# Minibinder variants against elongation factor 1-beta

The target is the GST C-terminal domain of elongation factor 1-beta from Gallus gallus.

Target sequence: GFGDLKSAAGLRVLNDFLADKSYIEGYVPSQADIAVFEAVGAPPPADLFHALRWYNHIKSYEKEKASLPGVKKALGKYGPADV

Starting binder sequence: SELEKLKKEYKELKEETIELIKKLDELEPEVESEKDKRKVKRAIRKANAVLAFLLKDREFNEDNVKKARKELRNSKMKFLVIKERAEKIRKENQ

A model of the two together, with the target as the first chain:
């Protein structure tokens, strides 16, 4: 999980997770990206480059979001495994 | 070794593609015309597709060296096309 995606700490976890990934799950835009995008709700700060890169990219699919593949999961199931 | 060189080339192209996406994101708000903004948005989508392809999990071994080299060449060509388009747009909007 990412923790609170409205907080600086949660966004840092998201940013570190996306440093070597284009998408939340897999290698194409999916419902996983839409779910996390909606939880983030606003553009991340620019110093969180990977999160901002990802956010802007997923935002470009906003009008197509219903047609993206996959099924949304509970937010805690995305991202790094809990320790 | 040849496998280590191949892994290094993939890593380098991944890093270059990430930097290109950063530069494209910085360029988009600076372009004036809606035509050029759409070109930048399309370039961003293409660069993210290249990055996703490069991030796919791969084994680098003797059985797949030729395939991996072909995929690297194709990805590098796509990267260069996007980079050239980005530089042209930047130059035209100075």
């Amino acid at each position: 999980g990412f923790g609170d995606l409205k907080s600086a700490a949660g966004l840092r976890v998201l940013n570190d997770f996306l440093a070597d990934k284009s998408y939340i799950e897999g290698y194409v835009p999916s419902q996983a990206d839409i779910a996390v995008f909606e939880a983030v709700g606003a553009p991340p700060p620019a110093d969180l480059f990977h999160a901002l890169r990802w956010y802007n990219h997923i935002k470009s699919y906003e009008k197509e979001k219903a047609s993206l593949p996959g099924v949304k999961k509970a937010l805690g199931k995305y991202g790094p495994a809990d320790v | 070794s040849e496998l280590e060189k191949l892994k290094k080339e993939y890593k380098e192209l991944k890093e270059e593609t990430i930097e290109l996406i950063k530069k494209l994101d910085e360029l988009e708000p600076e372009v004036e015309s809606e035509k050029d903004k759409r070109k930048v948005k399309r370039a961003i989508r293409k660069a993210n597709a290249v990055l996703a392809f490069l991030l796919k999990d791969r084994e680098f071994n003797e059985d797949n060296v030729k395939k991996a080299r072909k995929e690297l060449r194709n990805s590098k060509m796509k990267f260069l096309v996007i980079k050239e388009r980005a530089e042209k747009i930047r130059k035209e909007n100075q």

All structures and binding effects described here are predicted by computation, and none has been measured.

1. L55N is predicted to strengthen binding greatly. Leu55, on the binder's second helix, rests against target Asp20 and Lys21, whereas Asn55 hydrogen-bonds to the Asp20 backbone. Binder Asn48 also gains hydrogen bonds to target Ser22, and binder Arg45 meets target His57. A small amide probably suits this polar target loop because it can pair with backbone groups that leucine only covers. This variant becomes the parent.

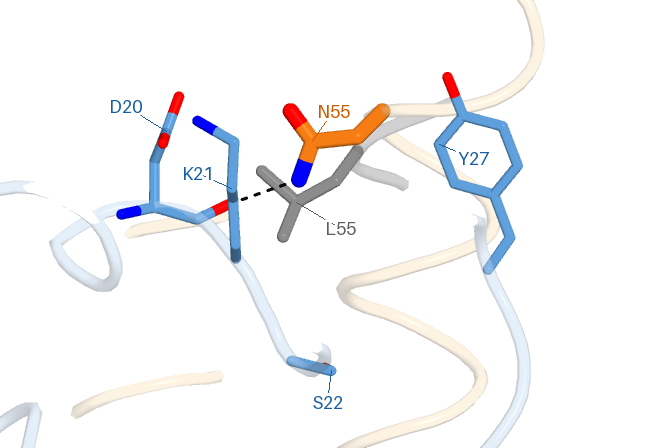
L55N beside target Asp20, Lys21, Ser22 and Tyr27, with the old side chain in gray, the new one in orange and target residues in blue. Dashes in these pictures mark polar contacts in a single prediction; some don't hold up in repeat predictions, and the text doesn't count them.

2. K56M is predicted to destabilize the complex. Both lysine and methionine lie against target Tyr27 from this helix 2 position. Binder Asn48 loses its packing and side-chain hydrogen bond with target Ser22, while packing against target Asp20 passes from binder Leu51 to Asn55. Lysine's charge may suit the site better, but the local contacts do not settle the cause. Lys56 stays.

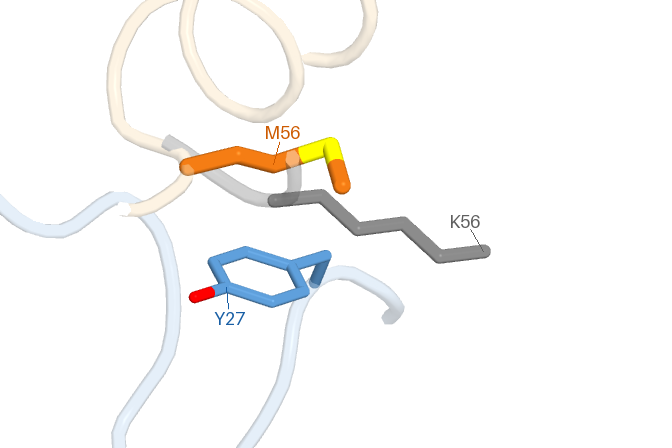
K56M next to target Tyr27.

3. L51F leaves predicted binding about the same. On helix 2, phenylalanine covers the same target residues as leucine: Asp20, Lys21 and Ser22. Binder Asn48 again loses its side-chain hydrogen bond to target Ser22, but here the backbone of binder Ala52 gains one to that serine, perhaps compensating. The parent is kept.

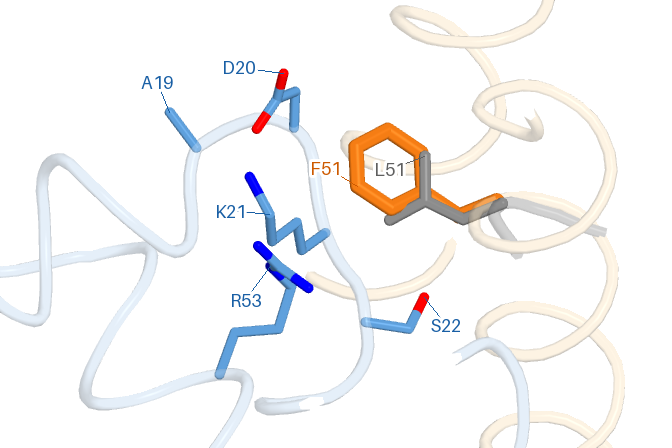
L51F among target Ala19, Asp20, Lys21, Ser22 and Arg53.

4. Together, K41L+E92L are predicted to stabilize the complex. Lys41 on helix 2 has no lasting target contact, and Leu41 only grazes target Ser60. Position 92 on helix 3 makes no consistent contact before or after. The benefit may be indirect, since binder Ile44 now packs against target His57, binder Asn48 hydrogen-bonds to that histidine, and binder Arg45 adds a hydrogen bond to target Ser60. Neither mutation can be credited alone, and both pass into the new parent.

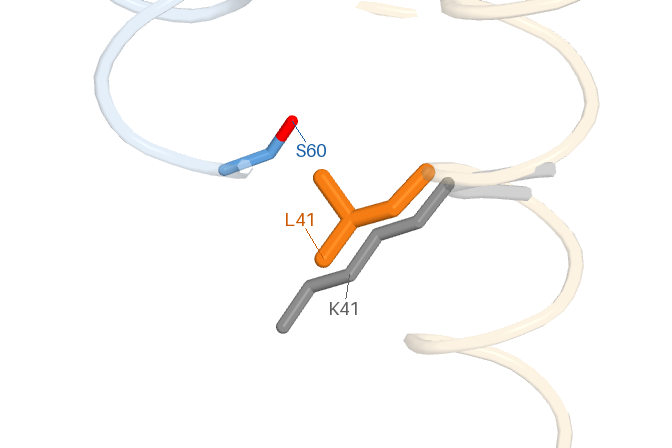
K41L near target Ser60.

5. A52G+N55I is predicted to weaken binding sharply. In the parent's helix 2, Ala52 sits against target Tyr23 and Tyr27, and Asn55 bonds to the backbone of target Asp20. The variant cannot be placed reliably on the target, so its contacts are unknown. Isoleucine lacks the amide for that bond, while glycine removes a packing methyl and may loosen the helix. Either could be responsible, and neither is retained.

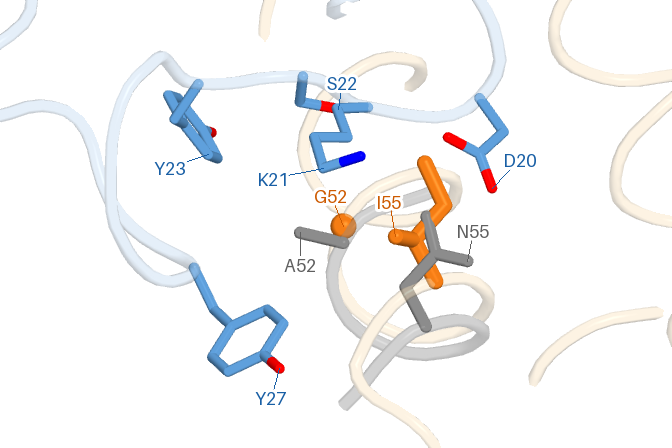
A52G+N55I laid onto the parent's pose, with target Asp20, Lys21, Ser22, Tyr23 and Tyr27.

6. With L51D, the predicted stability of the complex hardly moves. Leucine's packing against target Asp20 and Lys21 gives way to a hydrogen bond with target Ser22. Elsewhere, binder Lys14 bonds to the backbone of target Ala19 but approaches the like charge of target Arg53, and binder Ile44, Arg45 and Asn48 each give up some contact. Gains and losses appear to cancel, and Leu51 remains.

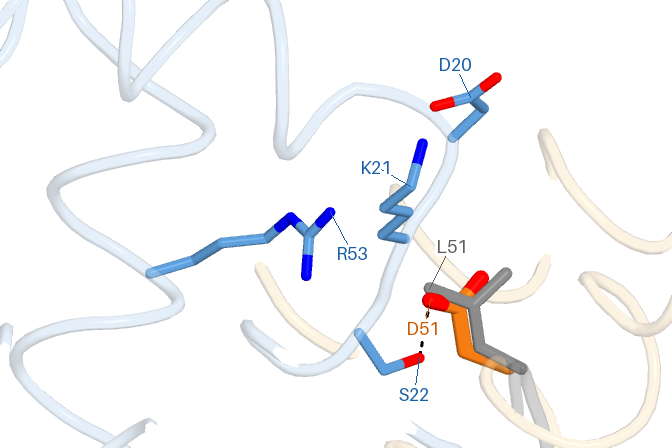
L51D with target Asp20, Lys21, Ser22 and Arg53.

7. I18L+R45L is predicted to destabilize the complex severely. Ile18, on the parent's helix 1, touches target Phe49. Arg45, on helix 2, hydrogen-bonds to target Ser60, lies against Tyr61 and forms a salt bridge with Glu64. No dependable bound structure emerges for the variant. Losing arginine's reach and charge seems the likelier cause, although the mutation at 18 may contribute. The parent stands.

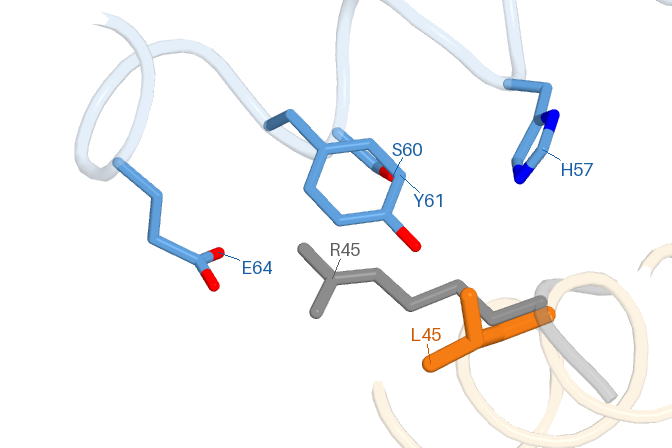
R45L superimposed on the parent's pose, with target His57, Ser60, Tyr61 and Glu64.

8. The mutation D25S is predicted to weaken binding. Asp25 on helix 1 brushes target Phe49, Arg53 and Asn56, while the shorter serine keeps only a faint contact with Arg53. Binder Leu41 settles against target Ser60 without making up the difference. A negative charge near target Arg53 may matter more than such light contacts suggest. Asp25 is kept.

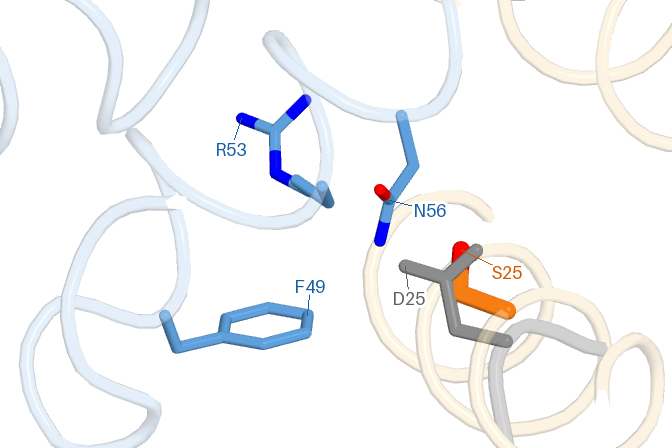
D25S facing target Phe49, Arg53 and Asn56.

9. The pair I44L+N48L is predicted to weaken binding greatly. In the parent, both helix 2 residues pack against target His57, and Asn48 hydrogen-bonds to target Ser22 and His57. The variant's binding geometry is uncertain. Leucine at 48 cannot make the amide's hydrogen bonds, a plausible cause that cannot be separated from the altered branching at 44. Both mutations are dropped.

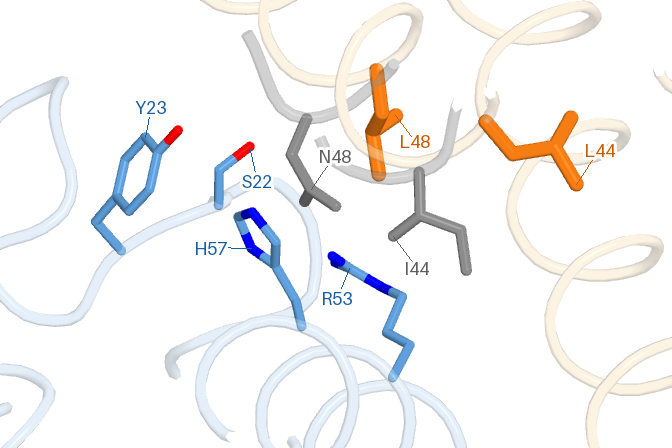
I44L+N48L laid onto the parent's pose, with target Ser22, Tyr23, Arg53 and His57.

10. L41Q+L51K is predicted to destabilize the complex by a wide margin. The parent's Leu41 skims target Ser60 and its Leu51 lies over target Asp20 and Lys21, but the variant has no trustworthy placement. Since binder position 51 accepts phenylalanine and aspartate, the trouble could be a positive charge near target Lys21 and Arg53. Glutamine at 41 could also be responsible. The parent is unchanged.

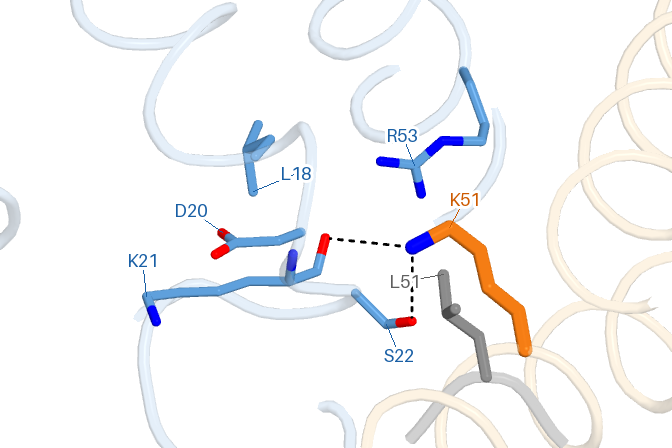
L51K among target Leu18, Asp20, Lys21, Ser22 and Arg53.

11. K22I+A52S is predicted to strengthen binding. On helix 1, Ile22 packs against target Phe49 as lysine does, offering the ring a fully nonpolar partner. On helix 2, Ser52 gives up alanine's contact with target Tyr23 but stays against Tyr27 and adds a hydrogen bond to its backbone. Binder Asp25 gains a hydrogen bond to target Asn56, and binder Ile18 shifts from target Phe49 to Asp20. Either mutation could supply the gain, and this variant becomes the parent.

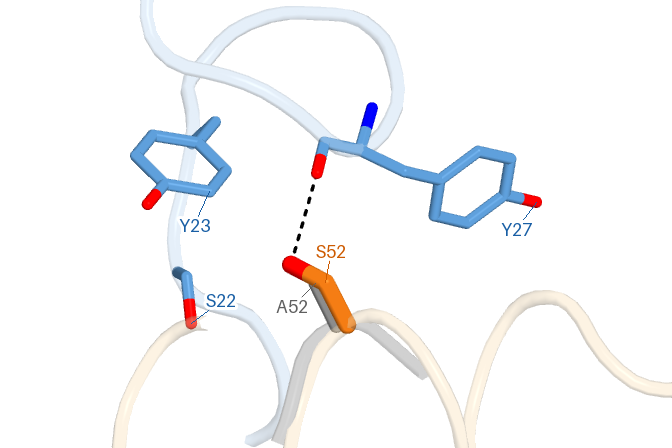
A52S beside target Ser22, Tyr23 and Tyr27.

12. R58K is essentially neutral for predicted binding. Arg58, in a binder loop, only just reaches target Tyr27, and lysine makes no persistent contact. The charge is preserved, and the lost contact seems to count for little. The parent keeps Arg58.

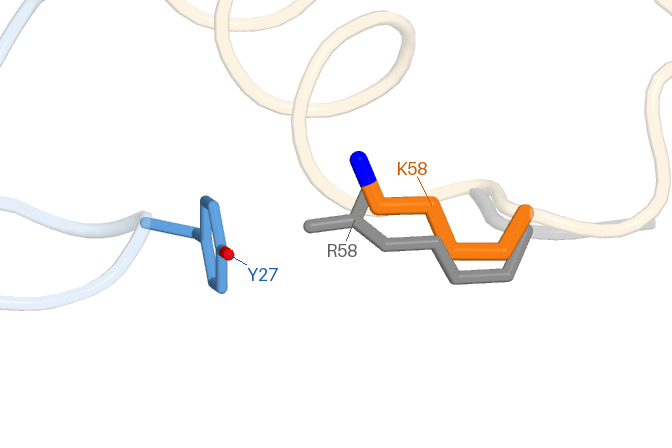
R58K near target Tyr27.

13. In combination, I22Q+R45M are predicted to weaken binding severely. The parent's Ile22 covers target Phe49, while its Arg45 packs against target His57 and Tyr61, bonds to the Ser60 backbone and pairs with Glu64. The variant's contacts cannot be assigned with confidence. Methionine, like leucine in variant 7, lacks arginine's charged tip, which suggests a shared cause, though polar glutamine may also suit Phe49 poorly. Neither mutation is carried forward.

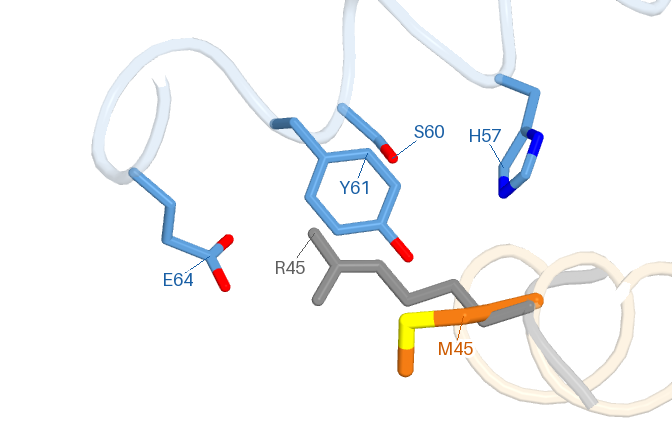
R45M overlaid on the parent's pose, with target His57, Ser60, Tyr61 and Glu64.

14. I44V+N48S is predicted to destabilize the complex greatly. Both smaller residues still touch target His57, and Ser48 keeps the backbone hydrogen bond to target Ser22, but asparagine's side-chain bond and packing with Ser22 disappear. On helix 1, Ile18 changes partners, and Asp25 loses its contact with target Arg53 and its bond to Asn56. Shorter side chains may alter how the whole binder sits, though each mutation's share is unknown. The parent is retained.

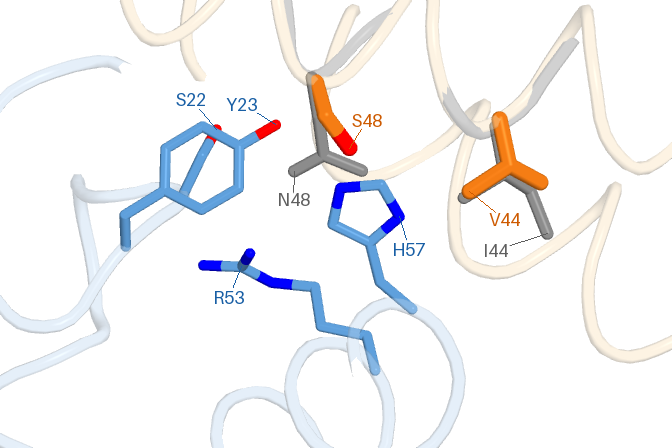
I44V+N48S with target Ser22, Tyr23, Arg53 and His57.

15. L51I makes little difference to predicted binding. Isoleucine keeps leucine's contact with target Lys21 but not with Ser22. Binder Ile18 moves from target Asp20 to Arg53, and binder Asp25 and Ile44 lose some packing at no evident cost. Position 51 again looks tolerant, and leucine stays.

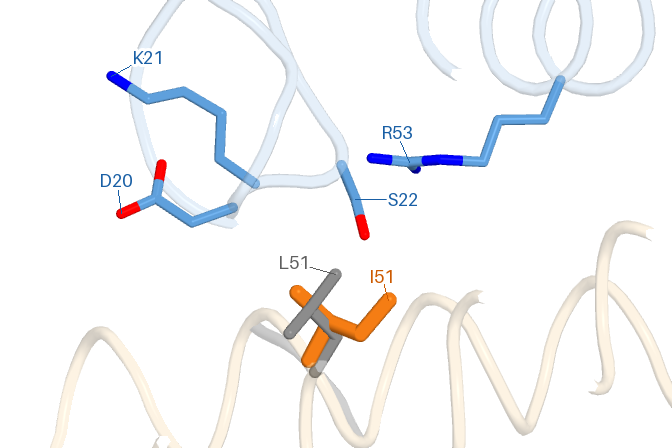
L51I beside target Asp20, Lys21, Ser22 and Arg53.

16. On its own, N48K is predicted to weaken binding drastically. The parent's Asn48 fits against target Ser22 and His57 and hydrogen-bonds to the serine, whereas the variant yields no reliable bound arrangement. Lysine is probably too long for this site and may bury a charge there. Along with the paired mutations to leucine and serine, this points to a preference for asparagine's size and hydrogen bonding together. The mutation is discarded.

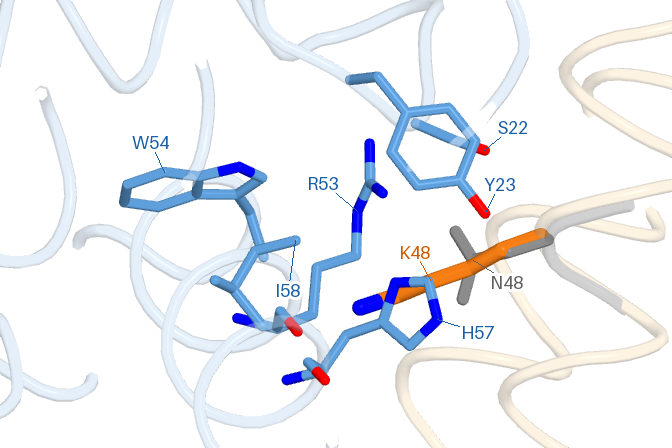
N48K laid onto the parent's pose, with target Ser22, Tyr23, Arg53, Trp54, His57 and Ile58.

The best design is variant 11, which carries K22I+K41L+A52S+L55N+E92L and is predicted to bind far more strongly than the starting binder.

Final binder sequence: SELEKLKKEYKELKEETIELIIKLDELEPEVESEKDKRKVLRAIRKANAVLSFLNKDREFNEDNVKKARKELRNSKMKFLVIKERAEKIRKLNQ

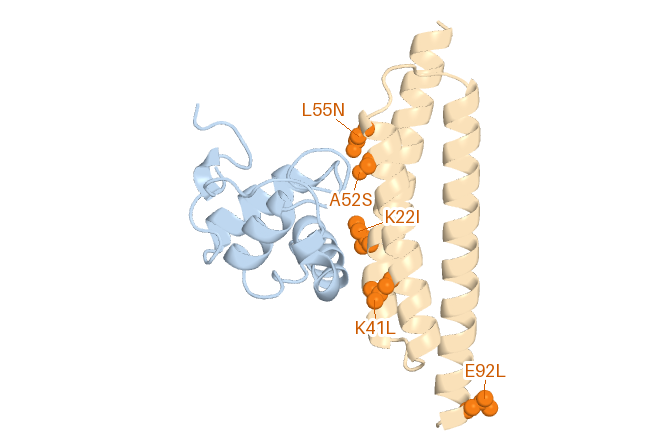
The final complex, with the target in pale blue, the binder in pale orange and side chains that differ from the start as orange spheres.

The predictions favor a binder whose second helix offers compact polar side chains to the target loop spanning Asp20 to Tyr27. Binder Asn55 bonds to the backbone of target Asp20, and binder Asn48 links target Ser22 and His57. Single mutations support both choices. Paired mutations also favor binder Ser52 against the backbone of target Tyr27, and binder Arg45 reaching target Ser60 and Glu64.

Around these, the predictions favor binder Asp25 near target Arg53 and Asn56, and binder Lys56 against target Tyr27. Binder Ile22 and Ile44 supply nonpolar packing against target Phe49 and His57, respectively, though neither is tested alone. Binder position 51 accepts varied side chains, and 58 accepts either arginine or lysine. The predictions argue against replacing Asn48, or exchanging Asp25 for serine or Lys56 for methionine. With less certainty, because the evidence comes from pairs, they also disfavor nonpolar replacements for Arg45, lysine at 51, glycine at 52 and isoleucine at 55.